Biochemist: What surface does this 63-residue minibinder cover on the HD domain-containing protein from Bacillus?

The target sequence is: MTYLLTVYKKEIIKLLHFNKKMELLIKDETVQHSIRCAVLASKFGMYLGLSKKDLNNLIVGALLHDIGKFLLPKEVLYKKGRLSEDEFAIIKTHTINIPNVMVNDDVKDIIQQHHERLDGTGYPFSLMRKQIHPLAKIMSIIDVYDALSHKRSYKEAFTKEAVLKLMVAESDKQFDSGLLKGFISYLEKEGL

The starting binder is: MSFEFPPLDQAREVYDIYEGALYIAYARMRGEGISEEVSERAYEAGLEFFERMLREVERERRQ

Modelled complex:
Amino acid sequence: MTYLLTVYKKEIIKLLHFNKKMELLIKDETVQHSIRCAVLASKFGMYLGLSKKDLNNLIVGALLHDIGKFLLPKEVLYKKGRLSEDEFAIIKTHTINIPNVMVNDDVKDIIQQHHERLDGTGYPFSLMRKQIHPLAKIMSIIDVYDALSHKRSYKEAFTKEAVLKLMVAESDKQFDSGLLKGFISYLEKEGL
Amino acid sequence: MSFEFPPLDQAREVYDIYEGALYIAYARMRGEGISEEVSERAYEAGLEFFERMLREVERERRQ
Repeated sequence: MTYLLTVYKKEIIKLLHFNKKMELLIKDETVQHSIRCAVLASKFGMYLGLSKKDLNNLIVGALLHDIGKFLLPKEVLYKKGRLSEDEFAIIKTHTINIPNVMVNDDVKDIIQQHHERLDGTGYPFSLMRKQIHPLAKIMSIIDVYDALSHKRSYKEAFTKEAVLKLMVAESDKQFDSGLLKGFISYLEKEGL
Repeated sequence: MSFEFPPLDQAREVYDIYEGALYIAYARMRGEGISEEVSERAYEAGLEFFERMLREVERERRQ
């Protein structure tokens, strides 16, 4: 009796802790953003006619693109209000906080390069258009669209029209104009 | 600016947190119609990433 009760208490405590952790993660904006990006990557990647290999890599990369943020101090990651230059520099390291990665090179490139800009003013490596992995170019569109379209702790969501207008203004600076046109066409076809 | 692994206790906490996040992501992706094959691949890749991180952190601590 006493031994069995002790075992049951231990398992109940584990279950309660797991359930509480799950509730917190469901509400976590970084987790939700990553999931939404993976879903959008699946749908947009299929619309683009990507090979099965490229589609799988894009989806995996989309889910994992912000994984390095979980290594950052939570007080910086979730700070309300403006970040200092030093705090922003800390946030940028999420693209390089990738320990020796077990993922293939394509997925690694998506994670590391999704903040690169075609004009070479992005981070972390300041890559130019021809140096940026093709799937990372797709990922950057998905990432920015989702981030601007959803409420964040410090801002309200933009309308779809406003988001797309902002992104079109960055054609061939931040985003590949052909891919962005394809993304807009995808959204129109889906009634989104 | 070179990459450094977090301290071991932080790395273990990150693993526990992200294991839960990967489970949520798997379930949500399946509910959105993503195939089992792709959803499982993403889940396993995420676990492999954090498992590799823990092995590297533990290896460095033992030295």

Structural biologist: Its two helices cover a largely hydrophobic face formed by target helices and an adjoining loop. All structures and binding effects here are computed, not measured.

Biochemist: What does Phe49Ile do in the binder's second helix?

Structural biologist: Phe49 rests against target Ile67 and Ile98. The candidate is expected to bind about as well as the start, which stays. Isoleucine meets target Leu64, Met102 and Val103 instead, apparently an even hydrophobic trade.

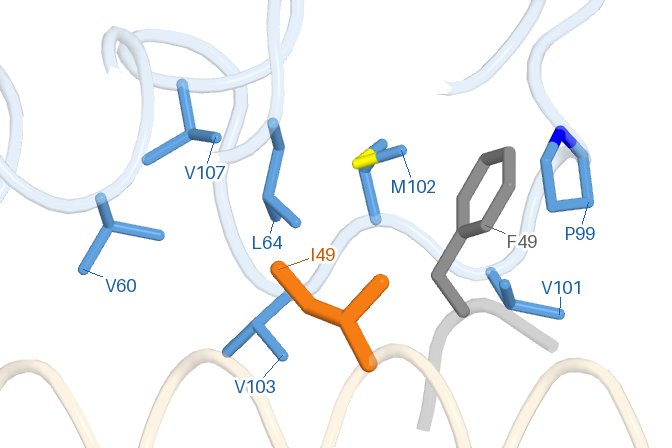
Phe49Ile, with the old side chain gray, the new orange, and target residues including Leu64, Met102 and Val103 blue. These views use one predicted model apiece and draw its polar contacts as dashes; the discussion ignores those that don't recur across predictions.

Biochemist: And Ala21Asp, in the first helix?

Structural biologist: Ala21 grazes target Leu25 and Val31. A far weaker binder is expected, with no reliable pose. Burying a charge among hydrophobic groups is probably costly.

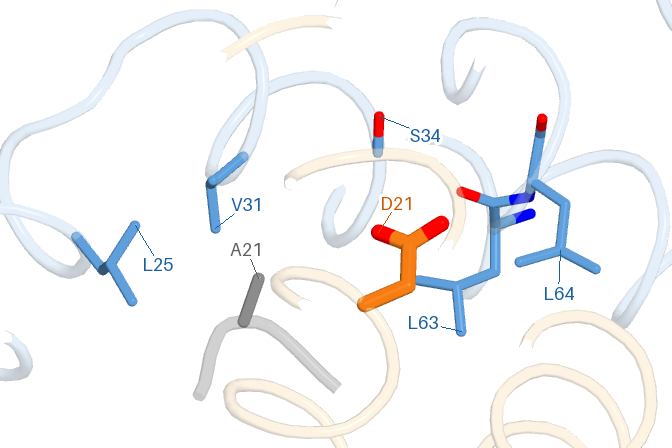
Ala21Asp laid onto the earlier pose, near target Leu25, Val31 and Ser34.

Biochemist: What about Ile24Trp with Ala42Val?

Structural biologist: Ile24 contacts target Met22, Leu25 and Ile26, while Ala42 contacts target Val60. This candidate is expected to be a weaker binder. Its placement is uncertain; tryptophan may be too bulky, but the edits are not separated.

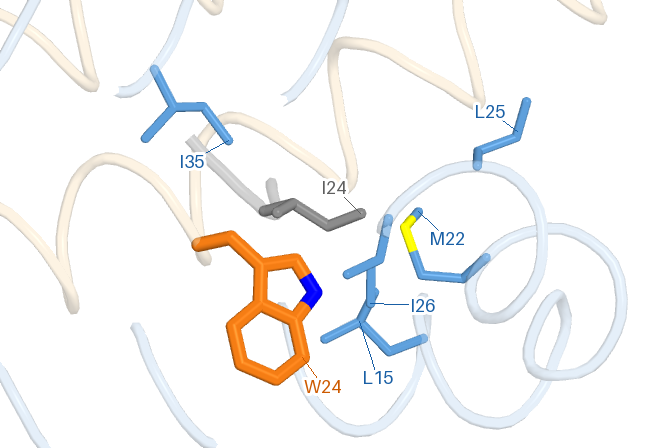
Ile24Trp beside target Met22, Leu25 and Ile26.

Biochemist: And Arg41Asn with Ala45Ser, in the second helix?

Structural biologist: Both original residues brush target Val60, and Ala45 also skims target Leu64 and Val103. The candidate is expected to be a far stronger binder and becomes the best design so far. The pose shifts: Ser45 hydrogen-bonds to target Asn56, which Asn41 just reaches, and binder Tyr18 hydrogen-bonds to target Ser34. These bonds may explain the gain, though neither edit earns sole credit.

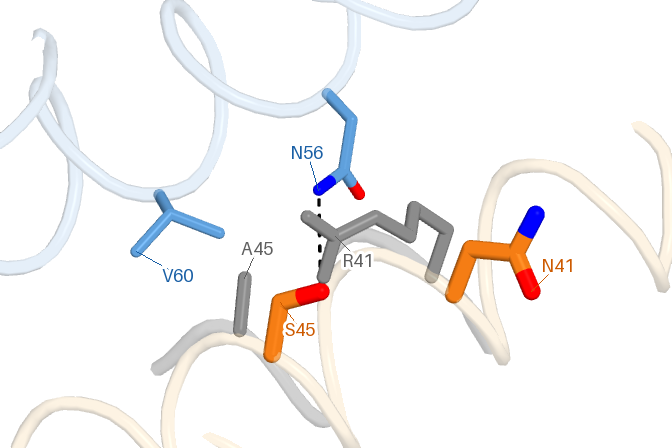
Arg41Asn and Ala45Ser near target Asn56 and Val60, with the old binder laid onto the new pose.

Biochemist: From there, what does Ala42Ser do?

Structural biologist: Ala42 now sits against target Ile59 and makes a backbone hydrogen bond to target Asn56. The prediction is a far weaker binder. The pose moves and serine holds no stable contact, suggesting that a hydroxyl suits this hydrophobic spot poorly.

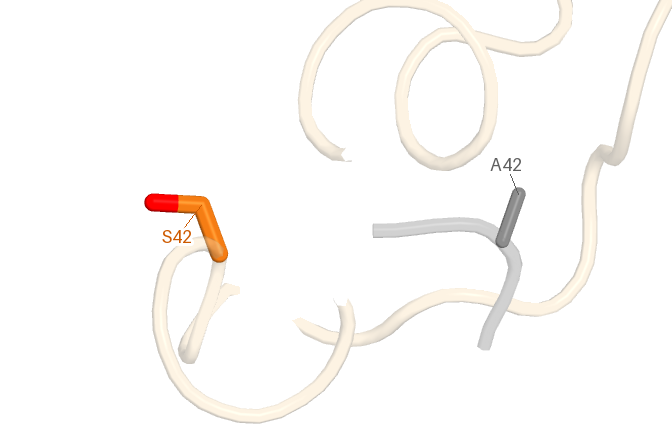
Ala42Ser, with the old binder laid onto the new pose and no target residue close enough to draw.

Biochemist: How about Val38Ile?

Structural biologist: Val38, in the second helix, touches target Leu55. Expected binding is about unchanged. Isoleucine adds target Met46 while binder Ile34 loses it, so the effects may cancel.

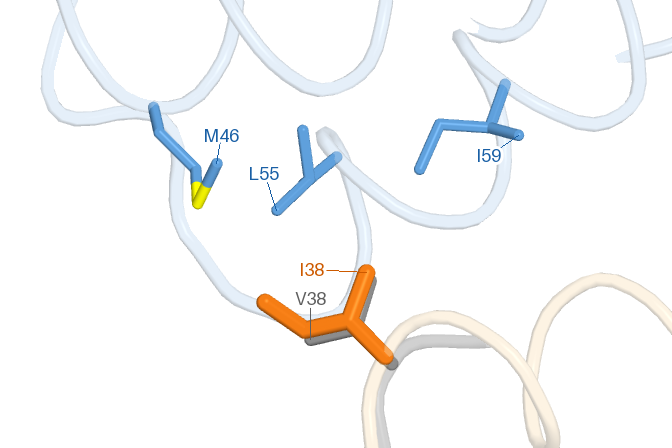
Val38Ile beside target Met46, Leu55 and Ile59.

Biochemist: And Ile34Met, in the loop between the helices?

Structural biologist: Ile34 lies against target Ser42 and Met46. A comparable binder is expected. Methionine, also hydrophobic, keeps both contacts.

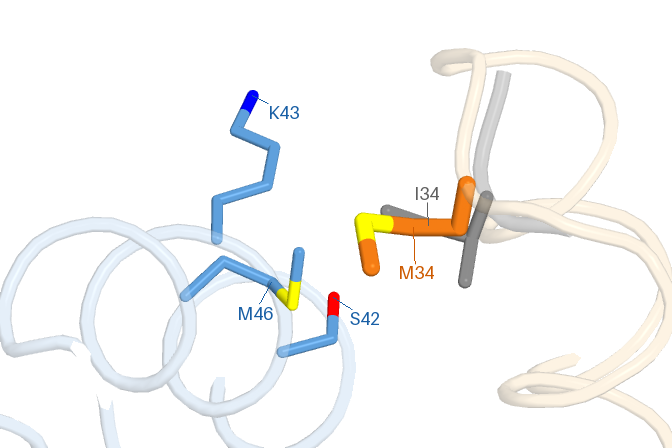
Ile34Met beside target Ser42, Lys43 and Met46.

Biochemist: What about Ile34Leu?

Structural biologist: It replaces the same isoleucine on target Ser42 and Met46, and is expected to give a weaker binder. Leucine retains only Ser42, so shape and reach seem to matter alongside hydrophobicity.

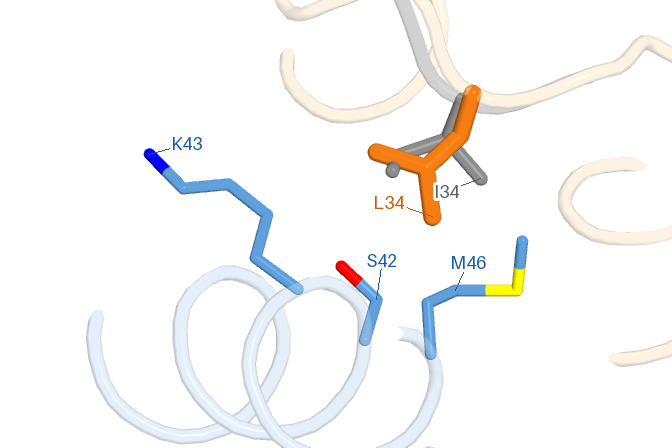
Ile34Leu beside target Ser42, Lys43 and Met46.

Biochemist: And Gly20Glu with Ala42Val?

Structural biologist: Gly20 skims target Met22 and Leu25; Ala42 meets target Asn56 and Ile59. Predicted binding stays level. Glutamate reaches target Ile26, while valine keeps alanine's contacts and adds target Val60. Valine seems tolerable here, which casts suspicion on the earlier tryptophan, although that background differs.

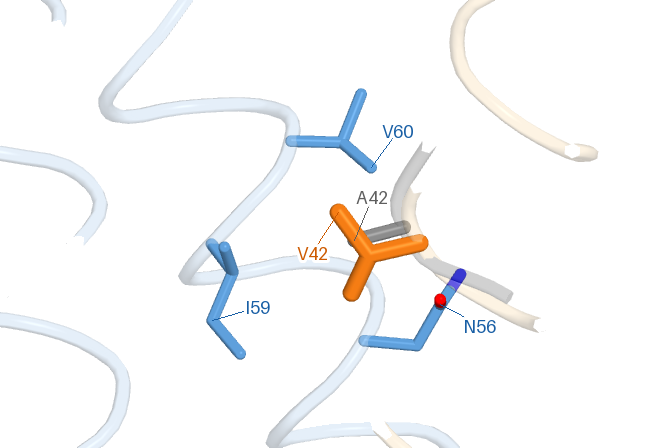
Ala42Val beside target Asn56, Ile59 and Val60.

Biochemist: What does Leu22Ala do?

Structural biologist: Leu22, in the first helix, presses on target Leu63. This candidate is expected to be a stronger binder and becomes the best design so far. Alanine hardly reaches that leucine and no contact is gained, so relief of crowding is only a guess.

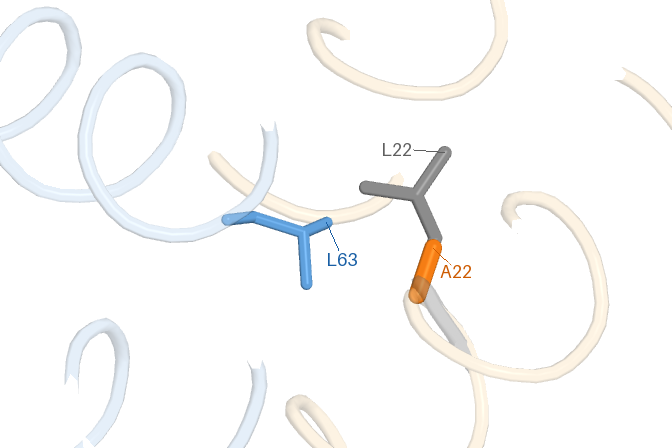
Leu22Ala beside target Leu63.

Biochemist: And Ala25Phe, a turn along?

Structural biologist: Ala25 lightly touches target Ile35, Ala38, Val39 and Leu63. A far weaker binder is expected. The ring contacts target Ala38, Ile59 and Leu63, but binder Ala21 loses target Ile35, and binder Met29 loses target Val39 and Ser42. Its bulk probably pries those neighbours away.

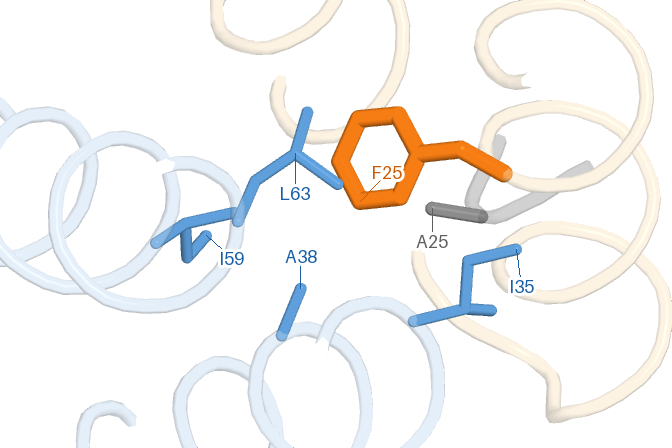
Ala25Phe among target Ile35, Ala38, Ile59 and Leu63.

Biochemist: What about Glu4Leu?

Structural biologist: Glu4, in the binder's opening loop, has no lasting target contact. No real change in binding is expected. Leucine only brushes target Asn97 and Pro99, probably too lightly to matter.

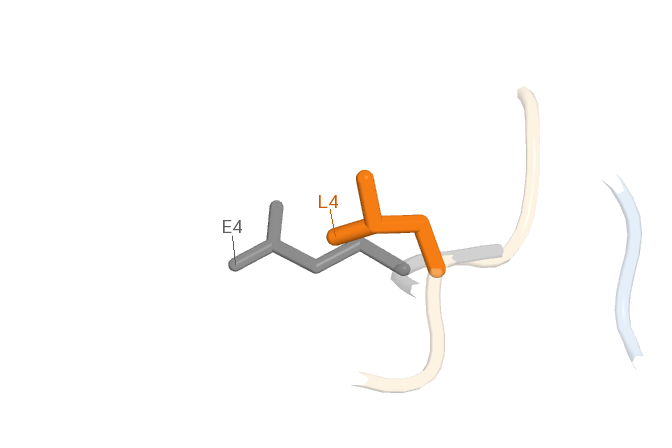
Glu4Leu, with no target residue close enough to draw.

Biochemist: And Arg52Leu?

Structural biologist: Arg52, in the second helix, leans on target Val103. The candidate is expected to be a similar binder. Leucine preserves that contact, suggesting the charge is dispensable.

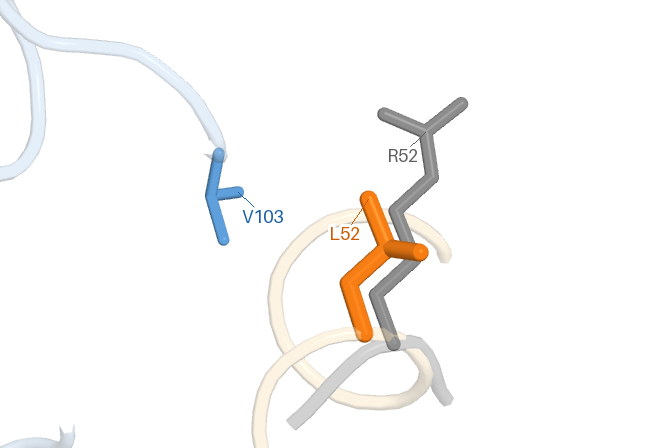
Arg52Leu beside target Val103.

Biochemist: How does Glu40Gln fare?

Structural biologist: Glu40, on the same helix, has no consistent target partner. Expected binding is much the same. Glutamine finds none either, which likely explains it.

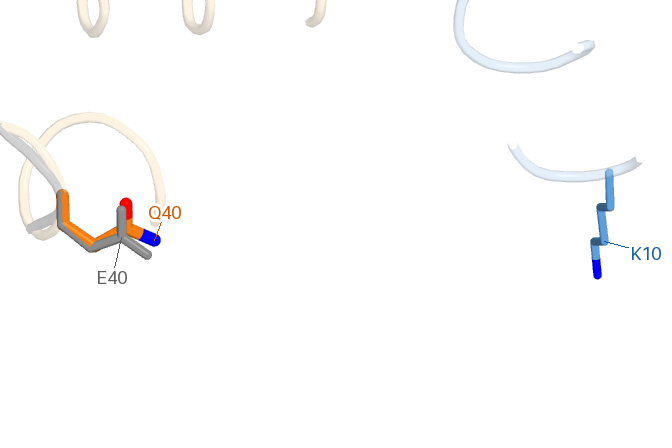
Glu40Gln with target Lys10.

Biochemist: What about Phe50Leu?

Structural biologist: Phe50 contacts target Leu64 and Ile67. A stronger binder is expected, making this the best design so far. Leucine keeps Leu64 and binder Val14 gains target Leu71, although binder Tyr18 loses target Leu63 and its hydrogen bond to target Ser34. The smaller side chain may let the helices settle better.

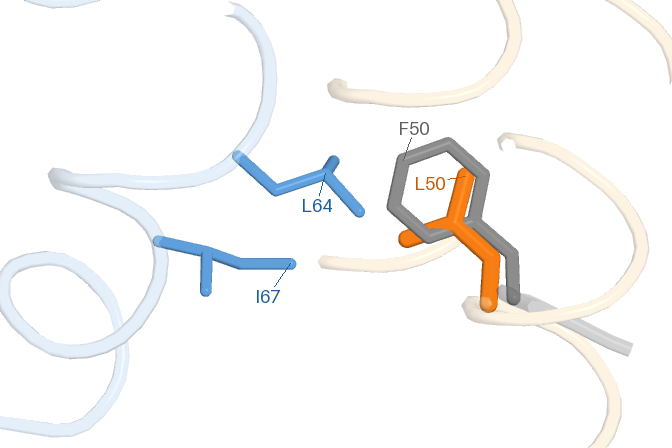
Phe50Leu beside target Leu64 and Ile67.

Biochemist: And Gly46Tyr?

Structural biologist: Gly46, in the second helix, just reaches target Val60 and Leu64. This is expected to be a weaker binder. Tyrosine contacts both, plus target Leu63, but binder Val14, Tyr18 and Phe49 lose target Leu71, Leu64 and Ile111, respectively. The ring may act as a wedge.

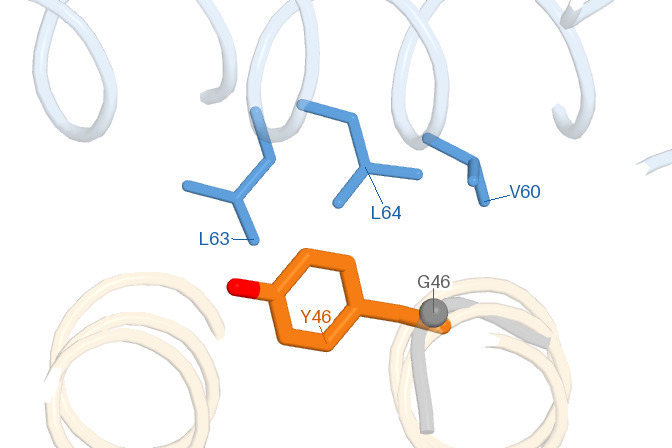
Gly46Tyr beside target Val60, Leu63 and Leu64.

Biochemist: What does Ile24Lys do?

Structural biologist: Ile24 now touches target Met22, Leu25 and Ile35. An equivalent binder is expected, so isoleucine stays. Lysine meets target Ile26 and Ile35, plausibly through its flexible hydrocarbon stem, and a salt bridge from binder Glu13 to target Lys21 may offset lost packing.

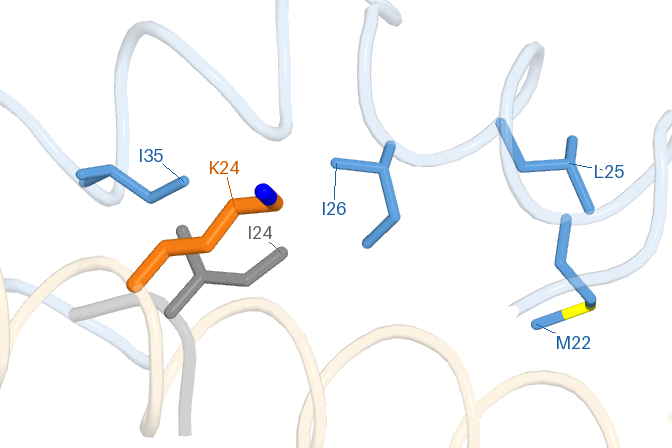
Ile24Lys beside target Met22, Leu25, Ile26 and Ile35.

Biochemist: Which design is best overall?

Structural biologist: The one carrying Leu22Ala, Arg41Asn, Ala45Ser and Phe50Leu: MSFEFPPLDQAREVYDIYEGAAYIAYARMRGEGISEEVSENAYESGLEFLERMLREVERERRQ

It is expected to be a far stronger binder than the start, and its interface is confidently predicted.

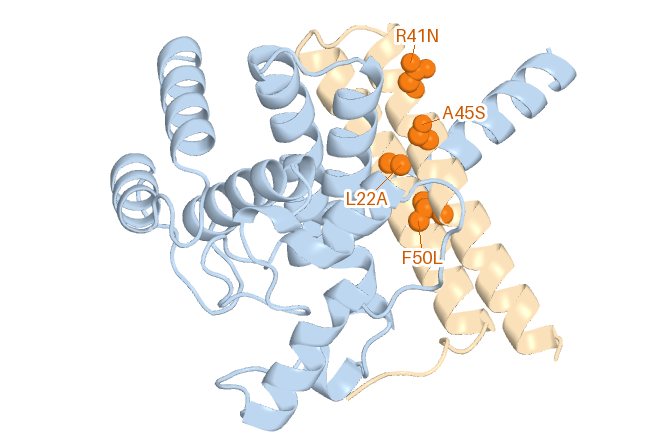
The final complex, with the target pale blue, the binder pale orange and side chains that differ from the start as orange spheres.

Biochemist: So what does this target want from a binder?

Structural biologist: The predictions favor hydrophobic packing with polar partners alongside. Binder Val14, Tyr18, Phe49 and Leu50 cover the patch around target Leu64, Ile67 and Phe70. Binder Ile24 and Met29 meet target Ile35 and Val39, respectively, and position 34 suits isoleucine or methionine reaching target Met46. Binder Ser45, introduced with Asn41, hydrogen-bonds to target Asn56, while binder Glu13, Glu32 and Glu37 pair with target Lys74, Lys43 and Lys52.

They also favor small residues at binder positions 21, 22, 25 and 46, a compact nonpolar one at 42, and leucine over phenylalanine at 50. They disfavor aspartate at 21, serine at 42, leucine at 34, and aromatic rings at 25 or 46, which gain contacts while other residues lose theirs.